The target is the U2 snRNP auxiliary factor large subunit, a splicing factor from Betaproteobacteria.

Target sequence, possibly a single domain: MATIFISSLPFRADEAFIRNLFSPFGRVVSVDLHADWVNPTHEPYAYVDLETSDPKLAVDALDGQKFGQNHIRVHKRVILPTSPVKAV

Starting nanobody, numbered sequentially along the chain: ELQLVESGGGLVQAGGSLTVSCAASGRTTGIFIMGWSRQAPGKERELVAVIMNDGKKTYADTVKGRFTISRDNAKNTLYLQMNSLKPEDTAMYYCAAININGGLSAYWGQGTQVTVSG

Computed backbone of the complex, before any changes:
Amino acid sequence: MATIFISSLPFRADEAFIRNLFSPFGRVVSVDLHADWVNPTHEPYAYVDLETSDPKLAVDALDGQKFGQNHIRVHKRVILPTSPVKAV
Amino acid sequence: ELQLVESGGGLVQAGGSLTVSCAASGRTTGIFIMGWSRQAPGKERELVAVIMNDGKKTYADTVKGRFTISRDNAKNTLYLQMNSLKPEDTAMYYCAAININGGLSAYWGQGTQVTVSG
Repeated sequence: MATIFISSLPFRADEAFIRNLFSPFGRVVSVDLHADWVNPTHEPYAYVDLETSDPKLAVDALDGQKFGQNHIRVHKRVILPTSPVKAV
Repeated sequence: ELQLVESGGGLVQAGGSLTVSCAASGRTTGIFIMGWSRQAPGKERELVAVIMNDGKKTYADTVKGRFTISRDNAKNTLYLQMNSLKPEDTAMYYCAAININGGLSAYWGQGTQVTVSG
């Protein structure tokens, strides 16, 4: 299981778009989409939990792909230490 | 309806080469991603290689330098050329496609068995 971060999504990207995009790379467990359809300058982003043996393959294949005028950005999520973080 | 049929699997000695093919038929308009996955007995299915609509090819580290994915758009056929085969490459090889029309849909073939002996 890996968490993938995707950003610079097309303005109208929804959960279905993201699930379908990642489907060849593994089983999509969850999508946490952050979109603001009131603000057209906001570029949607999402965290995708993907069950895959090779998350690097998904990142390498998808990062930089063009959808309309957007070049999406795709990365593995950096996992923070398990120690408590003081920030509130 | 998009249909995918794999062929070309078989028995090959370690160090040998084999090419598997995937013929796409039916609603072939709008294919966006094509790729190969494999599954060995008792293992999870793993993605081996993909080719994007723009021609970008991406490989799993375990096959990089040995395997080549290619696509013949005129024949709607996907290929995986496998060189320097190892017993660890023994698996059922599945073709996959993503069609972008009417919402993305994933399609899989029935698989073709590749067995590497020695």

Every structure and every verdict on binding here comes from a computed prediction, not a measurement.

## Mutant 1: M52Y/I98N/L104N

The starting nanobody is the first reference. Its M52, in CDR2, lies against target Q65. In CDR3, I98 rests on target P24, while L104 touches target L21 and hydrogen-bonds through its backbone to target N20.

The predicted interface after M52Y/I98N/L104N is far less stable. No reliable binding geometry emerges. Polar asparagines probably suit the nonpolar proline and leucine poorly, but the effects of the three mutations cannot be separated.

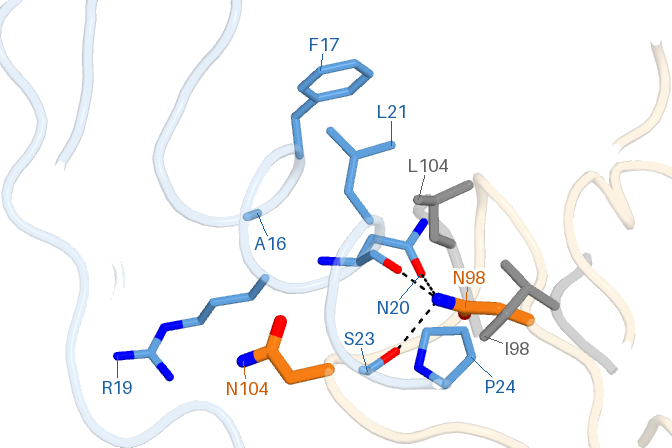
I98N and L104N near target F17, N20, L21 and P24, with old side chains gray, new ones orange and target residues blue. Dashes in these pictures mark polar contacts in a single prediction; the text counts only contacts that most of the models share.

## Mutant 2: M52T/D54T/L104R

Binder M52 and D54 both meet target Q65, the aspartate through a hydrogen bond, and binder L104 sits against target L21.

As far as predicted binding goes, M52T/D54T/L104R is detrimental. The new contacts are uncertain. The threonines may fit Q65 poorly, and arginine brings a charge to a nonpolar spot.

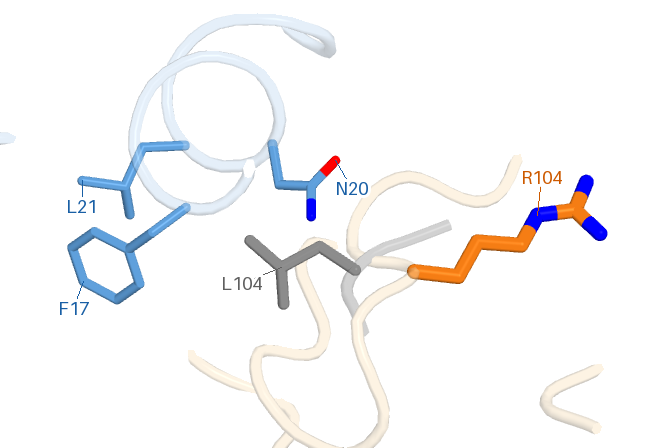
L104R beside target F17, L21 and N20.

## Mutant 3: M52F

Binder M52, which leans on target Q65, now changes alone.

If the binder is given M52F, it is expected to bind the target worse. The complex cannot be placed with confidence, but a rigid ring may not fit where flexible methionine does.

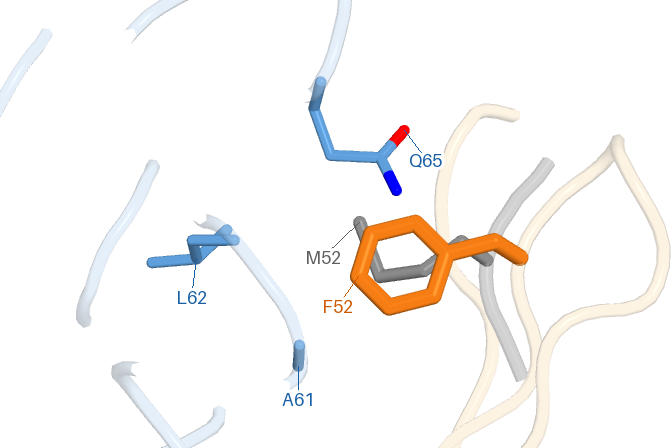
M52F with target A61, L62 and Q65.

## Mutant 4: D54Y

Tyrosine replaces the CDR2 aspartate that hydrogen-bonds to target Q65.

The D54Y variant is predicted to associate with the target less readily than the reference. Its placement is unresolved. Tyrosine's hydroxyl sits at the end of a bulky ring, probably too far out to reproduce the bond.

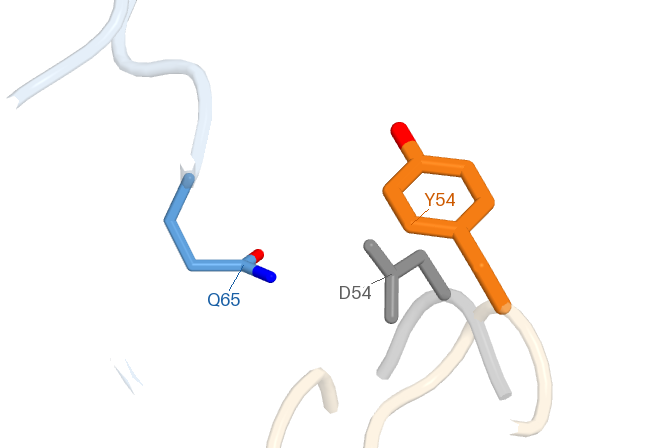
D54Y and target Q65.

## Mutant 5: D54A

Alanine strips binder D54 of the carboxylate that meets target Q65.

With D54A, modelled binding to the target drops. Again there is no dependable structure. Since a small replacement loses ground as a large one does, the missing polar interaction is a likelier cause than crowding alone.

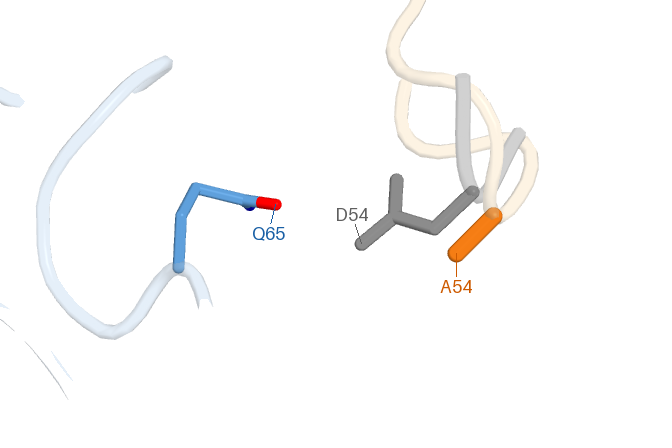
D54A and target Q65.

## Mutant 6: I100D

Binder I100, in CDR3, has no consistent contact with the target.

I100D, compared with the reference, is predicted to enhance affinity, and this mutant becomes the reference. The aspartate also lacks a steady partner, so contacts do not explain the gain. A charged side chain may simply suit an exposed loop position better than a hydrophobic one.

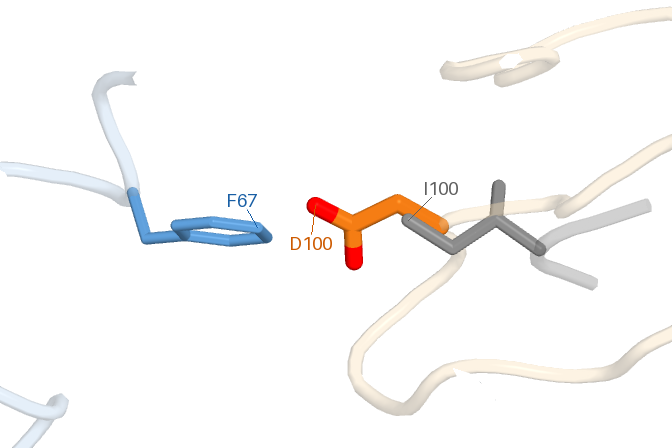
I100D with target F67.

## Mutant 7: F32M/V50M/S105T

In the reference, F32 of CDR1 lies against target Q65 and F67, V50 of CDR2 meets target F25, and S105 of CDR3 grazes target N20.

After F32M/V50M/S105T, the modelled interface is far less stable. The structure is too uncertain to read. Losing the ring at 32 or crowding target F25 with a longer residue at 50 could be responsible, though neither is tested alone.

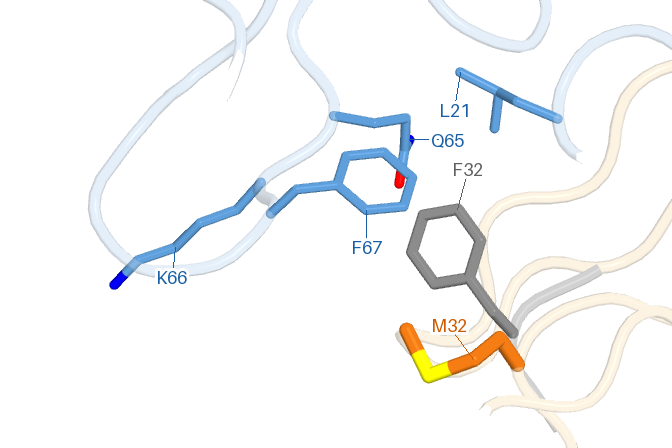
F32M among target L21, Q65, K66 and F67.

## Mutant 8: A106N

Binder A106, in CDR3, only brushes N20 and S23 on a target helix.

For predicted binding, A106N is detrimental. The asparagine nestles against target N20 and hydrogen-bonds to its side chain, its backbone and target S23, while binder F32 loses contact with target Q65. The new bonds may not repay the cost of taking an amide out of water.

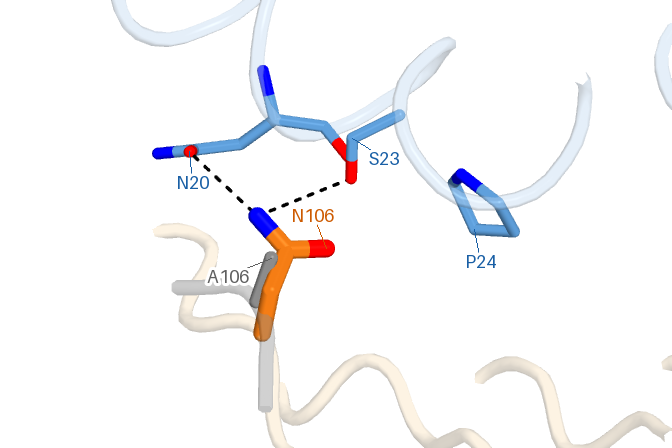
A106N beside target N20, S23 and P24.

## Mutant 9: L104P

In the current reference, L104 sits among target F17, L21 and F67, with its backbone hydrogen-bonded to target N20.

Given L104P, the binder is expected to bind far worse. Proline keeps those partners, binder I33 gains contact with target F25 and A61, and binder I98 reaches target L21. However, binder M52 and D54 both let go of target Q65. Proline's constrained backbone may shift the whole nanobody at the expense of CDR2.

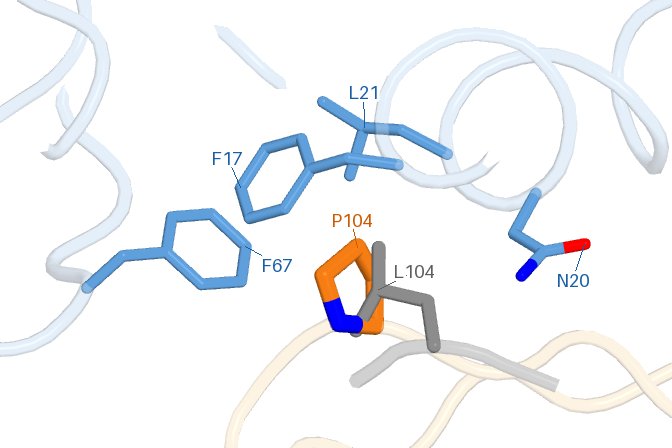
L104P among target F17, N20, L21 and F67.

## Mutant 10: M52L

Binder M52 rests against target A61 and Q65 in the reference.

The M52L variant is computed to associate less readily. Leucine keeps Q65 but loses A61, while binder I98 picks up target L21. In these surroundings, the shorter, branched side chain seems unable to span both of methionine's partners.

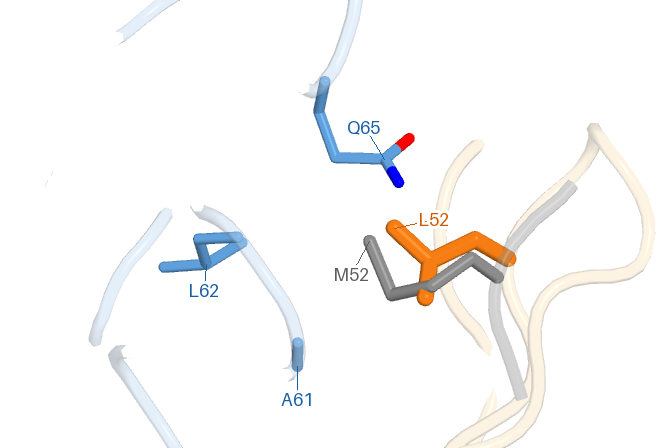
M52L with target A61, L62 and Q65.

## Mutant 11: N101D

Binder N101, in CDR3, has no lasting contact with the target.

With N101D, modelled binding holds about steady, and the mutation is not kept. The aspartate does not engage the target either, which probably explains the tolerance. Binder F32 loses its contact with target Q65 at little apparent cost.

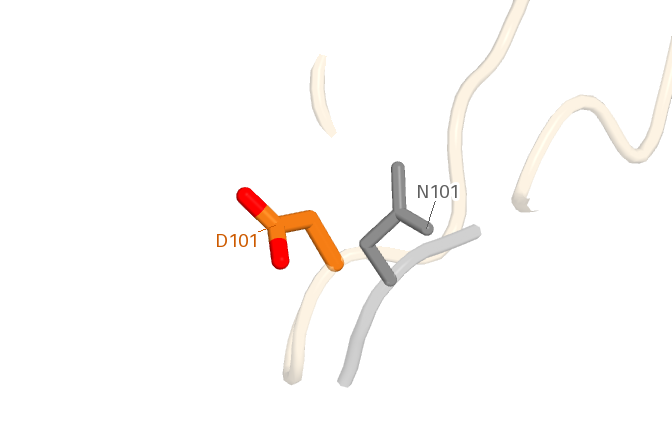
N101D, with no target residue close enough to draw.

## Mutant 12: D54N

Binder D54, hydrogen-bonded to target Q65, becomes an uncharged amide of nearly the same shape.

Relative to the reference, D54N is predicted to reduce affinity. Asparagine only skims Q65, binder F32 slips off that same residue, and binder D61 comes near the like-charged target D54. The bond to Q65 appears to depend on the carboxylate, a stronger acceptor than an amide.

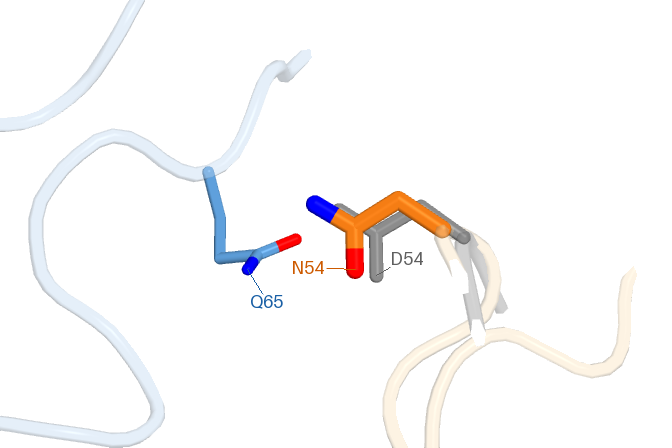
D54N and target Q65.

## Mutant 13: K56F

Binder K56, in CDR2, donates a hydrogen bond to the backbone of target D60.

The computed interface after K56F is far less stable. No trustworthy arrangement of the complex results. Phenylalanine's side chain cannot donate that bond, and it is probably a poor neighbour for the acidic target D60 and D63.

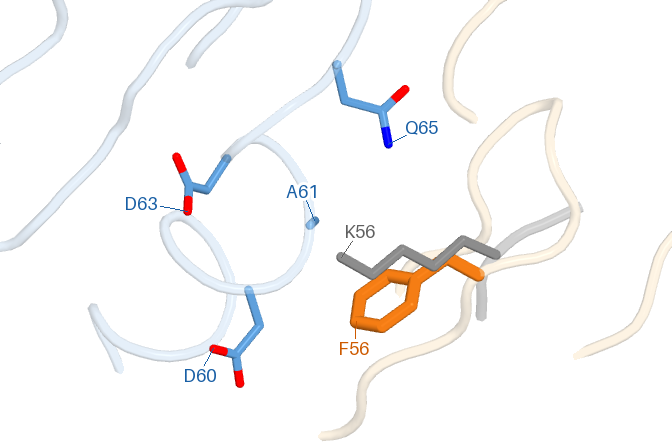
K56F near target D60, A61, D63 and Q65.

## Mutant 14: D54Q/Y59K/L104M

In CDR2, binder D54 bonds to target Q65 and binder Y59 lightly touches target L57. Binder L104 covers target F17, L21 and F67.

As far as predicted binding goes, D54Q/Y59K/L104M is strongly detrimental. The new contacts cannot be assigned. Losing the aspartate plausibly contributes, given the single mutants at 54, but the share of the other two mutations is unknown.

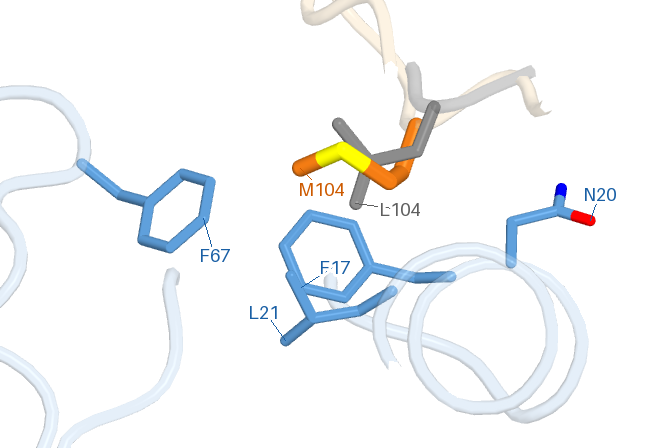
L104M among target F17, N20, L21 and F67.

## Mutant 15: K57I/N99V

Neither binder K57, in CDR2, nor N99, in CDR3, touches the target consistently.

If the binder is given K57I/N99V, it is expected to bind better, and both mutations join I100D in the reference. Neither new residue engages the target, and binder D61 moves near the like-charged target D54, so contacts do not account for the gain. Beta-branched side chains might steady the loops, but either mutation could be responsible.

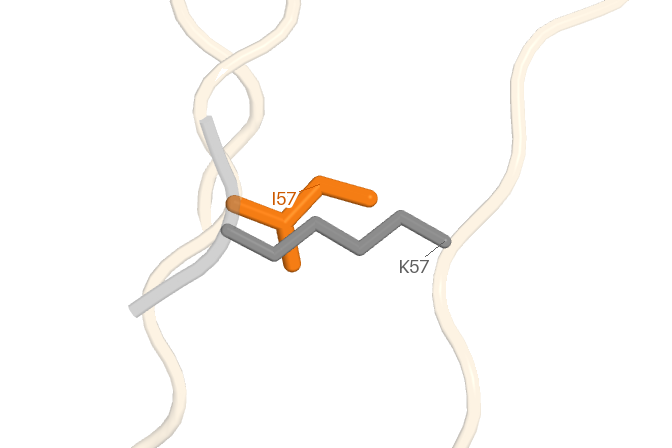
K57I, with no target residue close enough to draw.

## Mutant 16: I33L/M52L/T58V

Binder I33, in CDR1, makes only glancing contact with target L21, F25 and L62. In CDR2, M52 meets target A61 and Q65, and T58 rests on target L57.

The I33L/M52L/T58V variant is predicted to associate more readily, and it becomes the reference. L33 settles against target P24 and F25, V58 spans target L57, D60 and A61, and L52 holds both target A61 and Q65. Binder F32 also gains target L21 and L62.

The likely reason is a closer hydrophobic fit across both target helices. M52L alone is unfavorable in mutant 10, so its effect may depend on its neighbours or be outweighed here. No single mutation can take the credit.

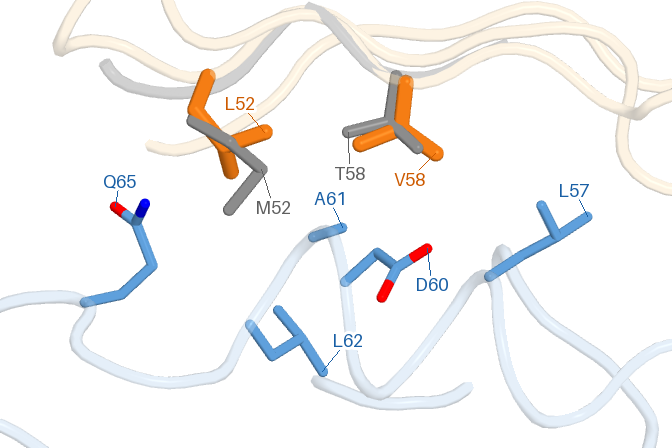
T58V and M52L with target L57, D60, A61, L62 and Q65.

## Mutant 17: F32Y/L104G/S105K

Binder F32 now lies among target L21, L62, Q65 and F67. Binder L104 contacts target F17, L21 and F67, and binder S105 grazes target N20.

With F32Y/L104G/S105K, modelled binding drops sharply. Y32 hydrogen-bonds to target Q65 and stays against it and F67, but loses L21 and L62. G104 keeps only the backbone bond to target N20, which K105 still just brushes. Uncovering the target's hydrophobic patch probably costs much more than the new hydrogen bond returns.

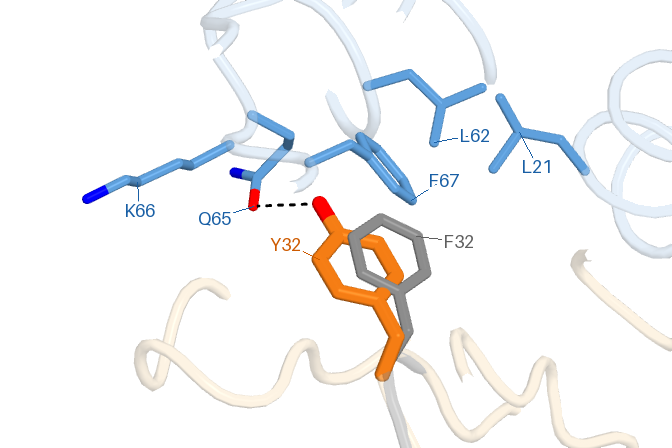
F32Y among target L21, L62, Q65, K66 and F67.

## The final design

Mutant 16 ranks best overall and is predicted to bind far better than the start. It carries I33L/M52L/K57I/T58V/N99V/I100D.

Final sequence: ELQLVESGGGLVQAGGSLTVSCAASGRTTGIFLMGWSRQAPGKERELVAVILNDGKIVYADTVKGRFTISRDNAKNTLYLQMNSLKPEDTAMYYCAAIVDNGGLSAYWGQGTQVTVSG

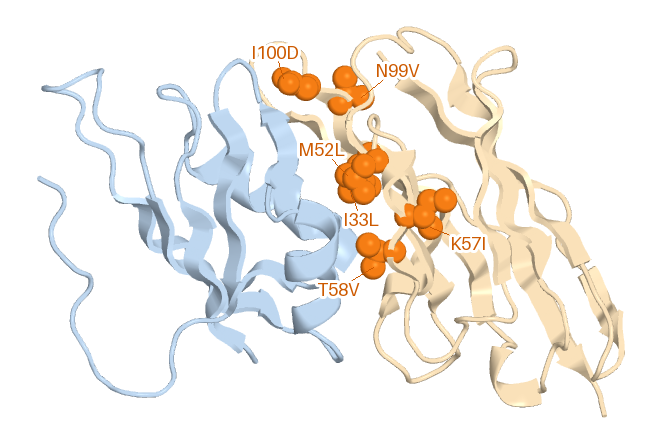
The whole final complex, with the target pale blue, the binder pale orange and side chains that differ from the start as orange spheres.

## What this target wants

The predictions favor a binder that covers the target's hydrophobic face with well-fitted nonpolar side chains. Binder F32 and L104 together cover target F17, L21, L62 and F67. Binder L33, V50 and I98, with framework L47 and W108, gather around target P24 and F25. Binder V58 and L52 extend the cover from target L57 through A61 to Q65, although leucine at 52 is supported only alongside L33 and V58.

Among polar contacts, the predictions favor aspartate at binder 54 for target Q65 and lysine at binder 56 for the backbone of target D60. The backbone of binder 104 also bonds to target N20. Away from direct contact, they favor binder D100 and the I57/V99 pair, for reasons the contacts leave open.

They disfavor replacing binder D54 or K56, or placing an aromatic ring at 52, proline at 104 or asparagine at 106. Every mutant that alters binder F32 or L104 also fares worse, though most carry other mutations too. Added hydrogen bonds do not by themselves improve predicted binding, so the existing nonpolar packing and CDR2 bonds are the features to preserve first.